Nanobody design review: a halobacterial output domain-containing protein

The target is a halobacterial output domain-containing protein from Natrinema.

Target sequence: MVSKTTWDRESGKTPVRAVISAVATATGIDSFELPPLYETIDPDALNTLFLSGSGDPGTRIRFRYAGYRVTVQRDGTVRVQPGPDV

Starting nanobody: QVQLVESGGGLVQAGGSLRLSCGASGTTLSLYSVGWYRQASGKQRELVASIARYYPDEYADSVKGRFTISRDNAKNTVYLQMNSLKPEDTAVYYCKAVRWIRGIYYGYWGQGTQVTVSS

Backbone model:
């Protein structure tokens, strides 16, 4: 695990914002310089999936972004791991 | 070609305000994410504030609550409103605009504008 952060409905830190923040931390690159997330996953869909209500706490979404494997969980966890080797 | 020009810098007394502008030519700036950086003499350049297309503006802790980044698409300009200025805010301020097109990174710097805050 290279980086970890959280999203939280109460604080206003959305799943999208948490993903961007976690990847910025993992890369050391300022967040606004990262590739656009929408080329990988629909940001509105990602936020809606987790913010729209309660559900199974074990629900998670995994995708590749900026060369990393990103996992977003309903419990608020966002994890960034290295992509697979070739 | 894409050019960014900063303006609005100058000398101001502590507690005062300035508004910096980053105007663009040769492109539509609303398609870019934009950051304001500053570099004080003898220091590394640091990100101060950024505005991105799909998530909230971000600020360095040292300026949070005092600086506001904004965008006026009709004027093709990004602003940095700087209030309650301190001598520690003295630096050259640069804007940077970035965009990804089909996996290719495009980044452009302005030339900088000097902000000097007297005590």
């Amino acid at each position: 695990m290279v980086s970890k952060t959280t999203w939280d409905r109460e604080s206003g830190k959305t799943p999208v914002r948490a993903v961007i923040s976690a990847v910025a931390t993992a890369t050391g690159i300022d967040s606004f310089e990262l590739p656009p997330l929408y080329e990988t996953i629909d940001p509105d869909a990602l936020n809606t999936l987790f913010l729209s209500g309660s559900g199974d706490p074990g629900t998670r979404i995994r995708f590749r972004y900026a060369g990393y494997r990103v996992t977003v969980q309903r419990d608020g966890t966002v994890r960034v791991q290295p992509g697979p080797d070739v | 070609q894409v050019q960014l020009v900063e303006s609005g810098g100058g000398l101001v007394q502590a507690g005062g305000s300035l508004r910096l502008s980053c105007g663009a030519s040769g492109t539509t700036l609303s398609l870019y994410s934009v950051g304001w950086y500053r570099q004080a003499s003898g220091k590394q350049r640091e990100l101060v504030a950024s505005i991105a297309r799909y998530y909230p503006d971000e600020y360095a802790d040292s300026v949070k609550g005092r600086f506001t980044i904004s965008r006026d698409n009709a004027k093709n300009t990004v602003y940095l409103q700087m209030n309650s200025l301190k001598p520690e805010d003295t630096a050259v301020y640069y804007c940077k605009a970035v965009r990804w097109i089909r996996g290719i990174y495009y980044g452009y710097w302005g030339q900088g504008t000097q902000v000097t805050v007297s005590s």

All structures and binding effects here are predictions from computer-modelled interfaces, not measurements.

1. The binder mutations S33W/Y105I are computed to be strongly unfavorable relative to the starting design. In that design, S33 in CDR1 lies against target F32, and Y105 in CDR3 hydrogen-bonds to target E33. The variant cannot be placed reliably on the target. Tryptophan may be too large for the space beside F32, and an isoleucine side chain cannot form the hydrogen bond, so either mutation could be responsible.

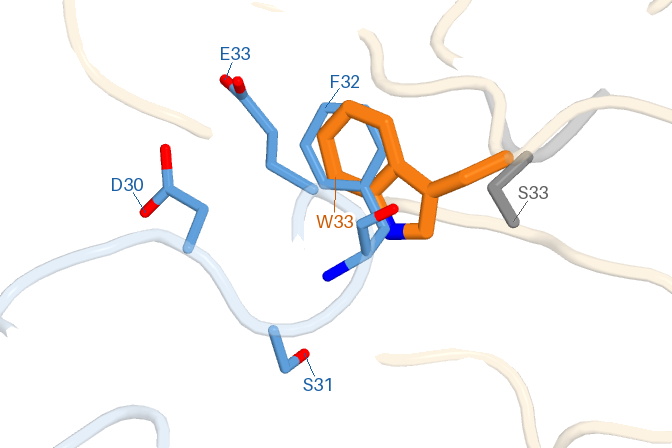
S33W near target F32 and E33, with the variant overlaid on the earlier pose, the old side chain in gray, the new one in orange and target residues in blue. These views use one predicted model apiece and draw its polar contacts as dashes; a bond that most other predictions lack is treated as absent in the text.

2. With R53H/Y54F in the binder's CDR2, predicted affinity is essentially unchanged, and the starting design remains the running best. Neither arginine nor histidine at position 53 makes a consistent contact. F54 keeps the tyrosine's contact with target Y38 and also meets target P36, which suggests that the hydroxyl of binder Y54 contributes little.

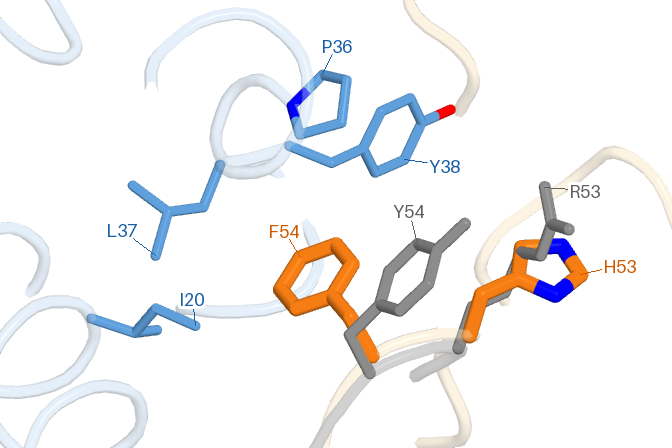
R53H/Y54F with target I20, P36, L37 and Y38.

3. The modelled interaction gets much weaker with S33D/Y55R. The mutations replace binder S33, next to target F32, and Y55 in CDR2, which rests on target I20. No dependable pose emerges to show the new contacts. Both put a charge beside a hydrophobic target side chain, where the cost of shedding water may go unrepaid.

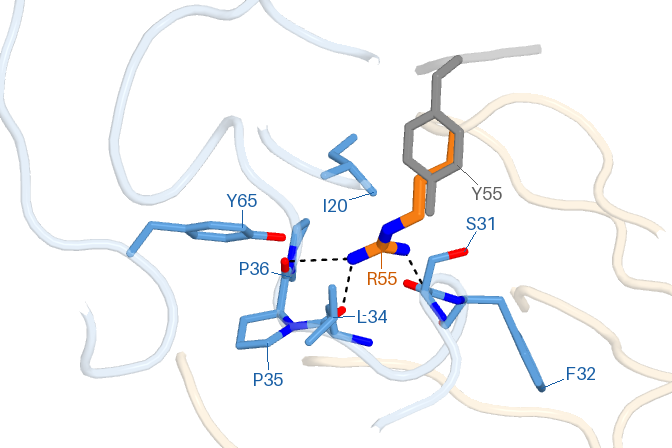
Y55R with nearby target residues including I20, S31 and F32.

4. Predicted affinity is higher with Y54R/I55 in place of the original CDR2 tyrosines, so Y54R/Y55I is carried into the running best. Binder R54 retains the contact with target Y38, reaches P43 and forms salt bridges with D42 and D44, while binder I55 still covers target I20. Elsewhere, binder S33 gains a hydrogen bond to the target F32 backbone, binder R53 meets target Y38, and binder K96 meets F32. Pairing arginine with the acidic patch is a likely source of the gain, although its share cannot be separated from that of I55.

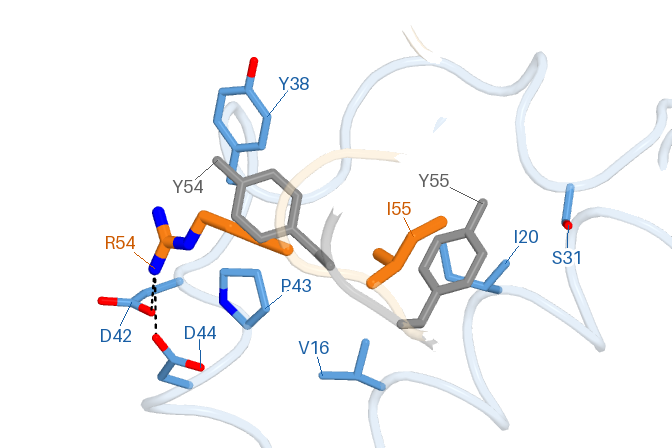
Y54R/Y55I with target I20, Y38, D42, P43 and D44.

5. G35A/P56T is expected to hurt considerably. In CDR1, G35 only grazes target F32, whereas alanine presses against it. In CDR2, P56 rests on target R17, which threonine hardly reaches. The binder also loses the S33 hydrogen bond and the contacts of R53 with target Y38 and R54 with target P43. The added methyl may shift how F32 sits, or losing proline may loosen CDR2.

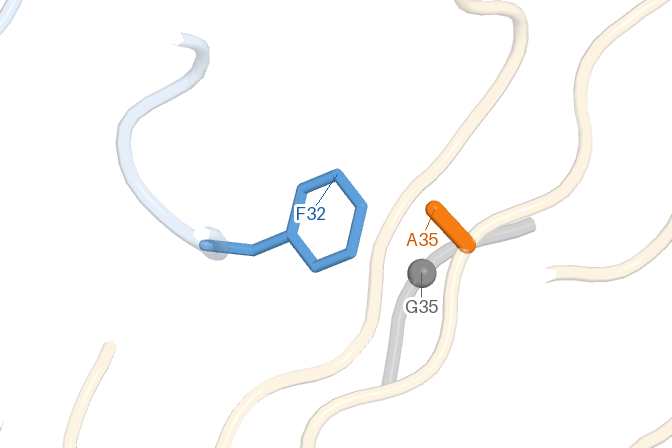
G35A beside target F32.

6. For R54N/I55V, the predicted effect is strongly negative. Asparagine is short and neutral, so it cannot reproduce the salt bridges from binder R54 to target D42 and D44. Valine offers target I20 less hydrophobic surface than isoleucine does. Both explanations are inferred from the old contacts, because the variant's position on the target is uncertain.

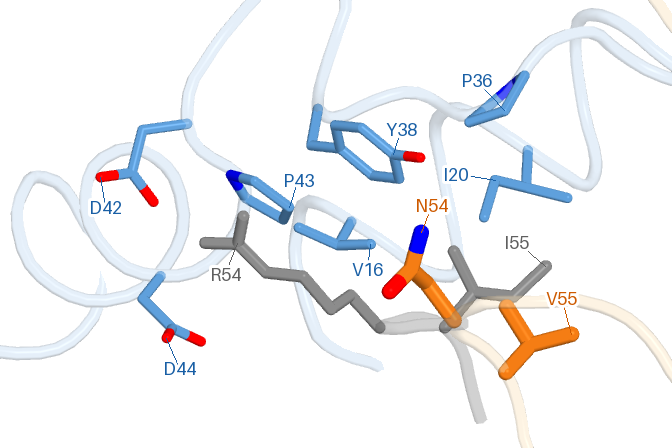
R54N/I55V with target I20, Y38, D42 and D44.

7. S33A/Y105R is computed to be favorable, and this variant becomes the running best. Binder A33 stays against target F32 while giving up serine's hydrogen bond to its backbone. In CDR3, R105 replaces a hydrogen bond to target E33 with a salt bridge. A methyl group suits an aromatic neighbor and arginine complements a carboxylate, so either or both may contribute.

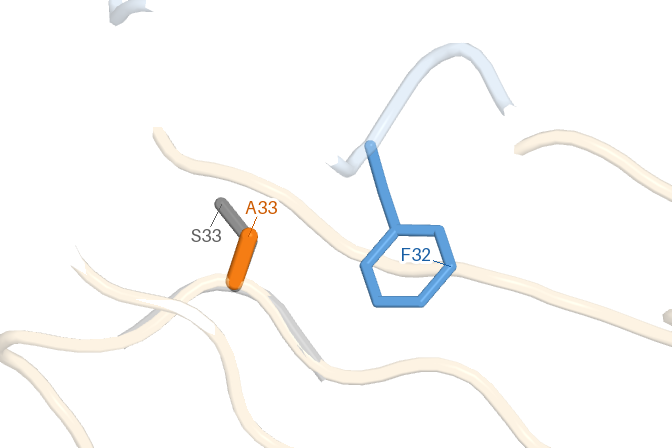
S33A beside target F32.

8. Predicted affinity is far lower with A33F/V98K. In the running best, binder A33 touches target F32, and V98 in CDR3 lies against target E33. Lysine could in principle pair with E33, but the variant yields no reliable pose. Phenylalanine may crowd F32, as suspected for tryptophan at binder position 33, though neither is tested alone.

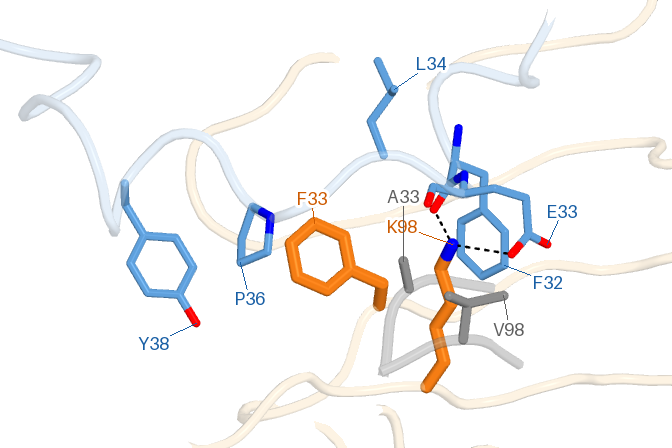
A33F/V98K with target F32, E33, L34, P36 and Y38.

9. S50W/V98I makes the modelled interaction much weaker. S50 in CDR2 contacts target F32, while tryptophan also reaches target I20 and S31 and hydrogen-bonds to the latter. Binder I98 adds target F32 to valine's contact with E33. However, binder P56 leaves target R17, and binder K64 comes near that same positive charge. The larger side chains may push the binder into a poorer orientation despite the added contacts.

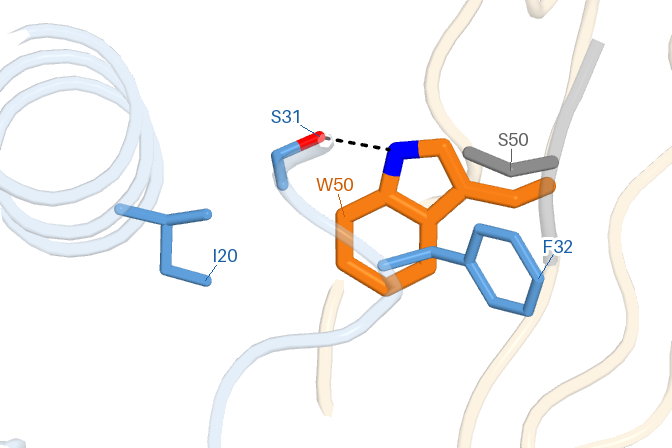
S50W with target I20, S31 and F32.

10. The predicted effect of A52M/I55Y in CDR2 is negative. Binder A52 only brushes target F32, and methionine makes fuller contact. Tyrosine at binder position 55 keeps target I20 and extends to V16 and R17 in the same helix. These added contacts do not explain the decline.

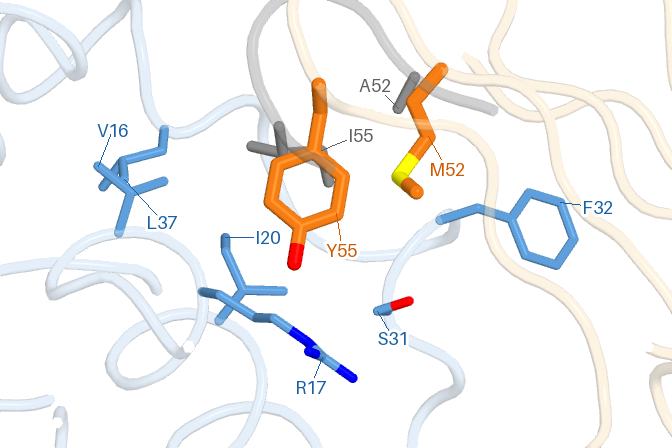
A52M/I55Y with target V16, R17, I20 and F32.

11. R53S/D57G, also in CDR2, is computed to be highly unfavorable. Serine loses the arginine's contact with target Y38, and glycine loses the aspartate's marginal contact with target R17. Although binder R105 gains target I29, the unmutated binder R54 separates from target D42, P43 and D44. This suggests that neighboring loop residues help hold R54 where it can form its salt bridges.

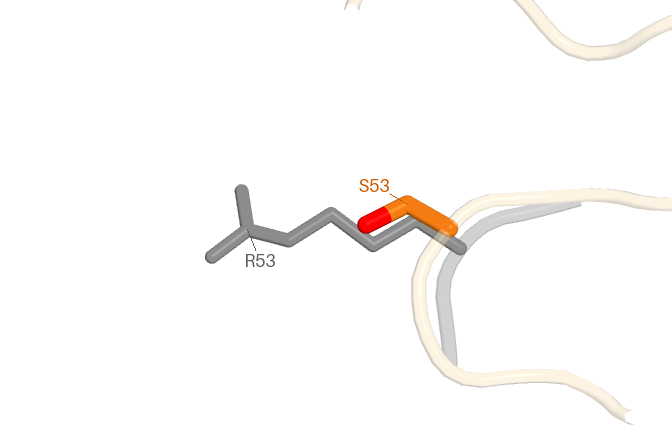
R53S, with the old binder overlaid on the new pose and no target residue near enough to draw.

12. A52G/R54E is expected to hurt substantially. Binder G52 has no consistent contact, where alanine grazed target F32. Binder E54 loses the salt bridges and instead lies along target P36, L37 and Y38, hydrogen-bonding to the backbone of the last two. Binder I55 also gains target S31 and F32. Target D42 and D44 plausibly repel the glutamate, and the new contacts appear not to compensate.

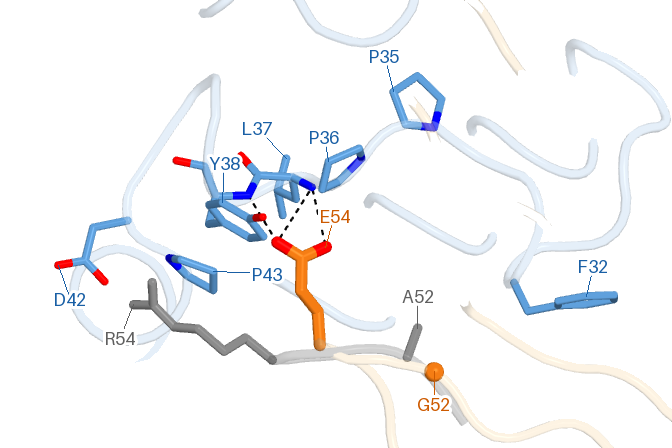
A52G/R54E with target F32, P36, L37, Y38 and D42.

13. With G35A/K96T, predicted affinity is much lower. Binder A35 again presses on target F32. In CDR3, T96 keeps a contact with F32 but loses lysine's salt bridge to target E33. Binder V98 also leaves E33, and binder R53 and R54 leave target Y38. The lost charge pair is a plausible cause, but G35A now appears in two strongly unfavorable predictions and may share the blame.

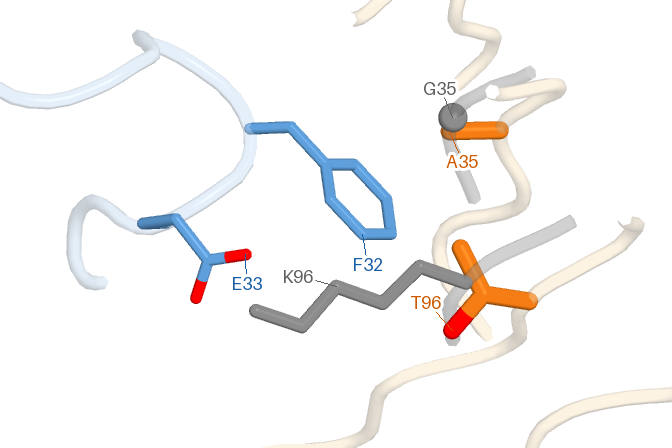
G35A/K96T with target F32 and E33.

14. V34D/I55F has a large negative predicted effect. Binder position 34 in CDR1 scarcely meets target F32 before or after, while binder F55 keeps target I20 and adds S31. The contacts offer no clear cause. This CDR1 valine usually points into a nanobody's core, so aspartate may disturb the fold beneath the interface.

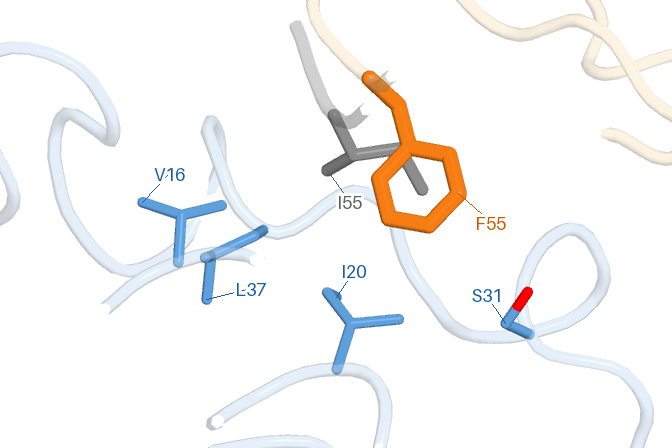
I55F with target V16, I20, S31 and L37.

15. The modelled interaction weakens sharply with G35Y/V98N, and no trustworthy pose is found. Binder G35 sits at the edge of target F32, where a tyrosine could occupy space that the target ring needs. That reading also fits both G35A variants. Asparagine meanwhile replaces the nonpolar surface that binder V98 sets against target E33.

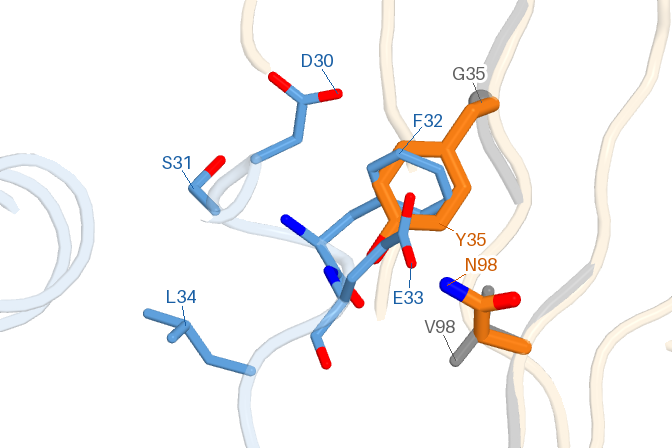
G35Y/V98N with target D30 through L34, the variant overlaid on the earlier pose.

16. P56V/R105S is computed to be very unfavorable. Neither new side chain holds a steady contact, so the binder loses both the proline's contact with target R17 and the arginine's salt bridge to target E33. Serine is probably too short to reach E33, and valine, like threonine before it, may fail to preserve the CDR2 shape set by proline.

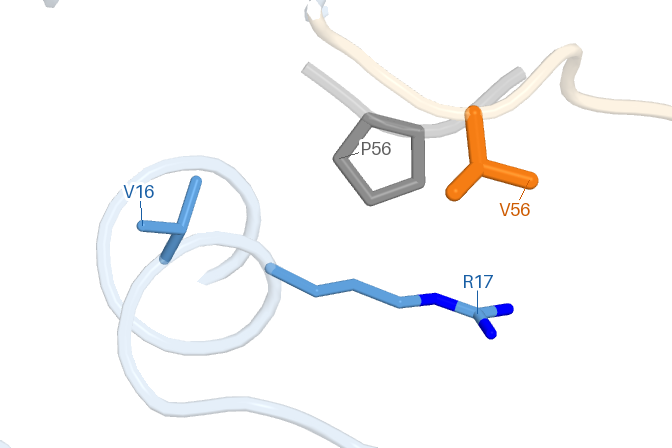
P56V with target V16 and R17.

The best design overall is variant 7, which carries S33A/Y54R/Y55I/Y105R. Its predicted affinity is much higher than that of the starting design, and its interface is modelled with moderate confidence.

Final sequence: QVQLVESGGGLVQAGGSLRLSCGASGTTLSLYAVGWYRQASGKQRELVASIARRIPDEYADSVKGRFTISRDNAKNTVYLQMNSLKPEDTAVYYCKAVRWIRGIRYGYWGQGTQVTVSS

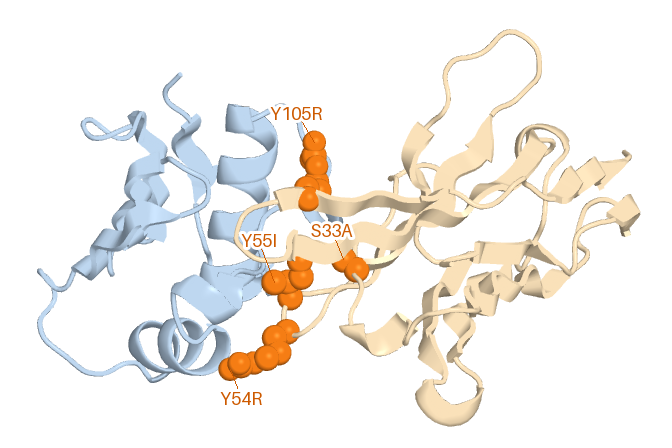
The final complex, with the target in pale blue, the binder in pale orange and side chains that differ from the start as orange spheres.

The predictions favor a binder that leaves room for target F32 and brings positive charge to the target's acidic residues, though paired mutations make each single-position preference an inference. F32 is surrounded by binder A33, Y37, L47, S50 and K96, with small residues favored at 33, 35 and 50. Target E33 pairs with binder K96 and R105 and touches V98, while target D42 and D44 pair with binder R54. Binder R53 and R54 rest on target Y38, the aliphatic binder I55 covers target I20, and binder P56 meets target R17.

Other contacts in the final model come from positions that are never varied. The binder's framework Y37 hydrogen-bonds to target D30 and E33, and binder E58 forms a salt bridge with target R17. Binder W100 lies over target L34, P35 and P36 and hydrogen-bonds to the backbone of E33 and L34.

The predictions argue against bulk or negative charge around target F32, removing the positive charge at binder positions 54, 96 or 105, and disturbing the CDR2 residues that appear to position R54. They favor preserving these salt bridges and the space for F32 over simply adding contacts.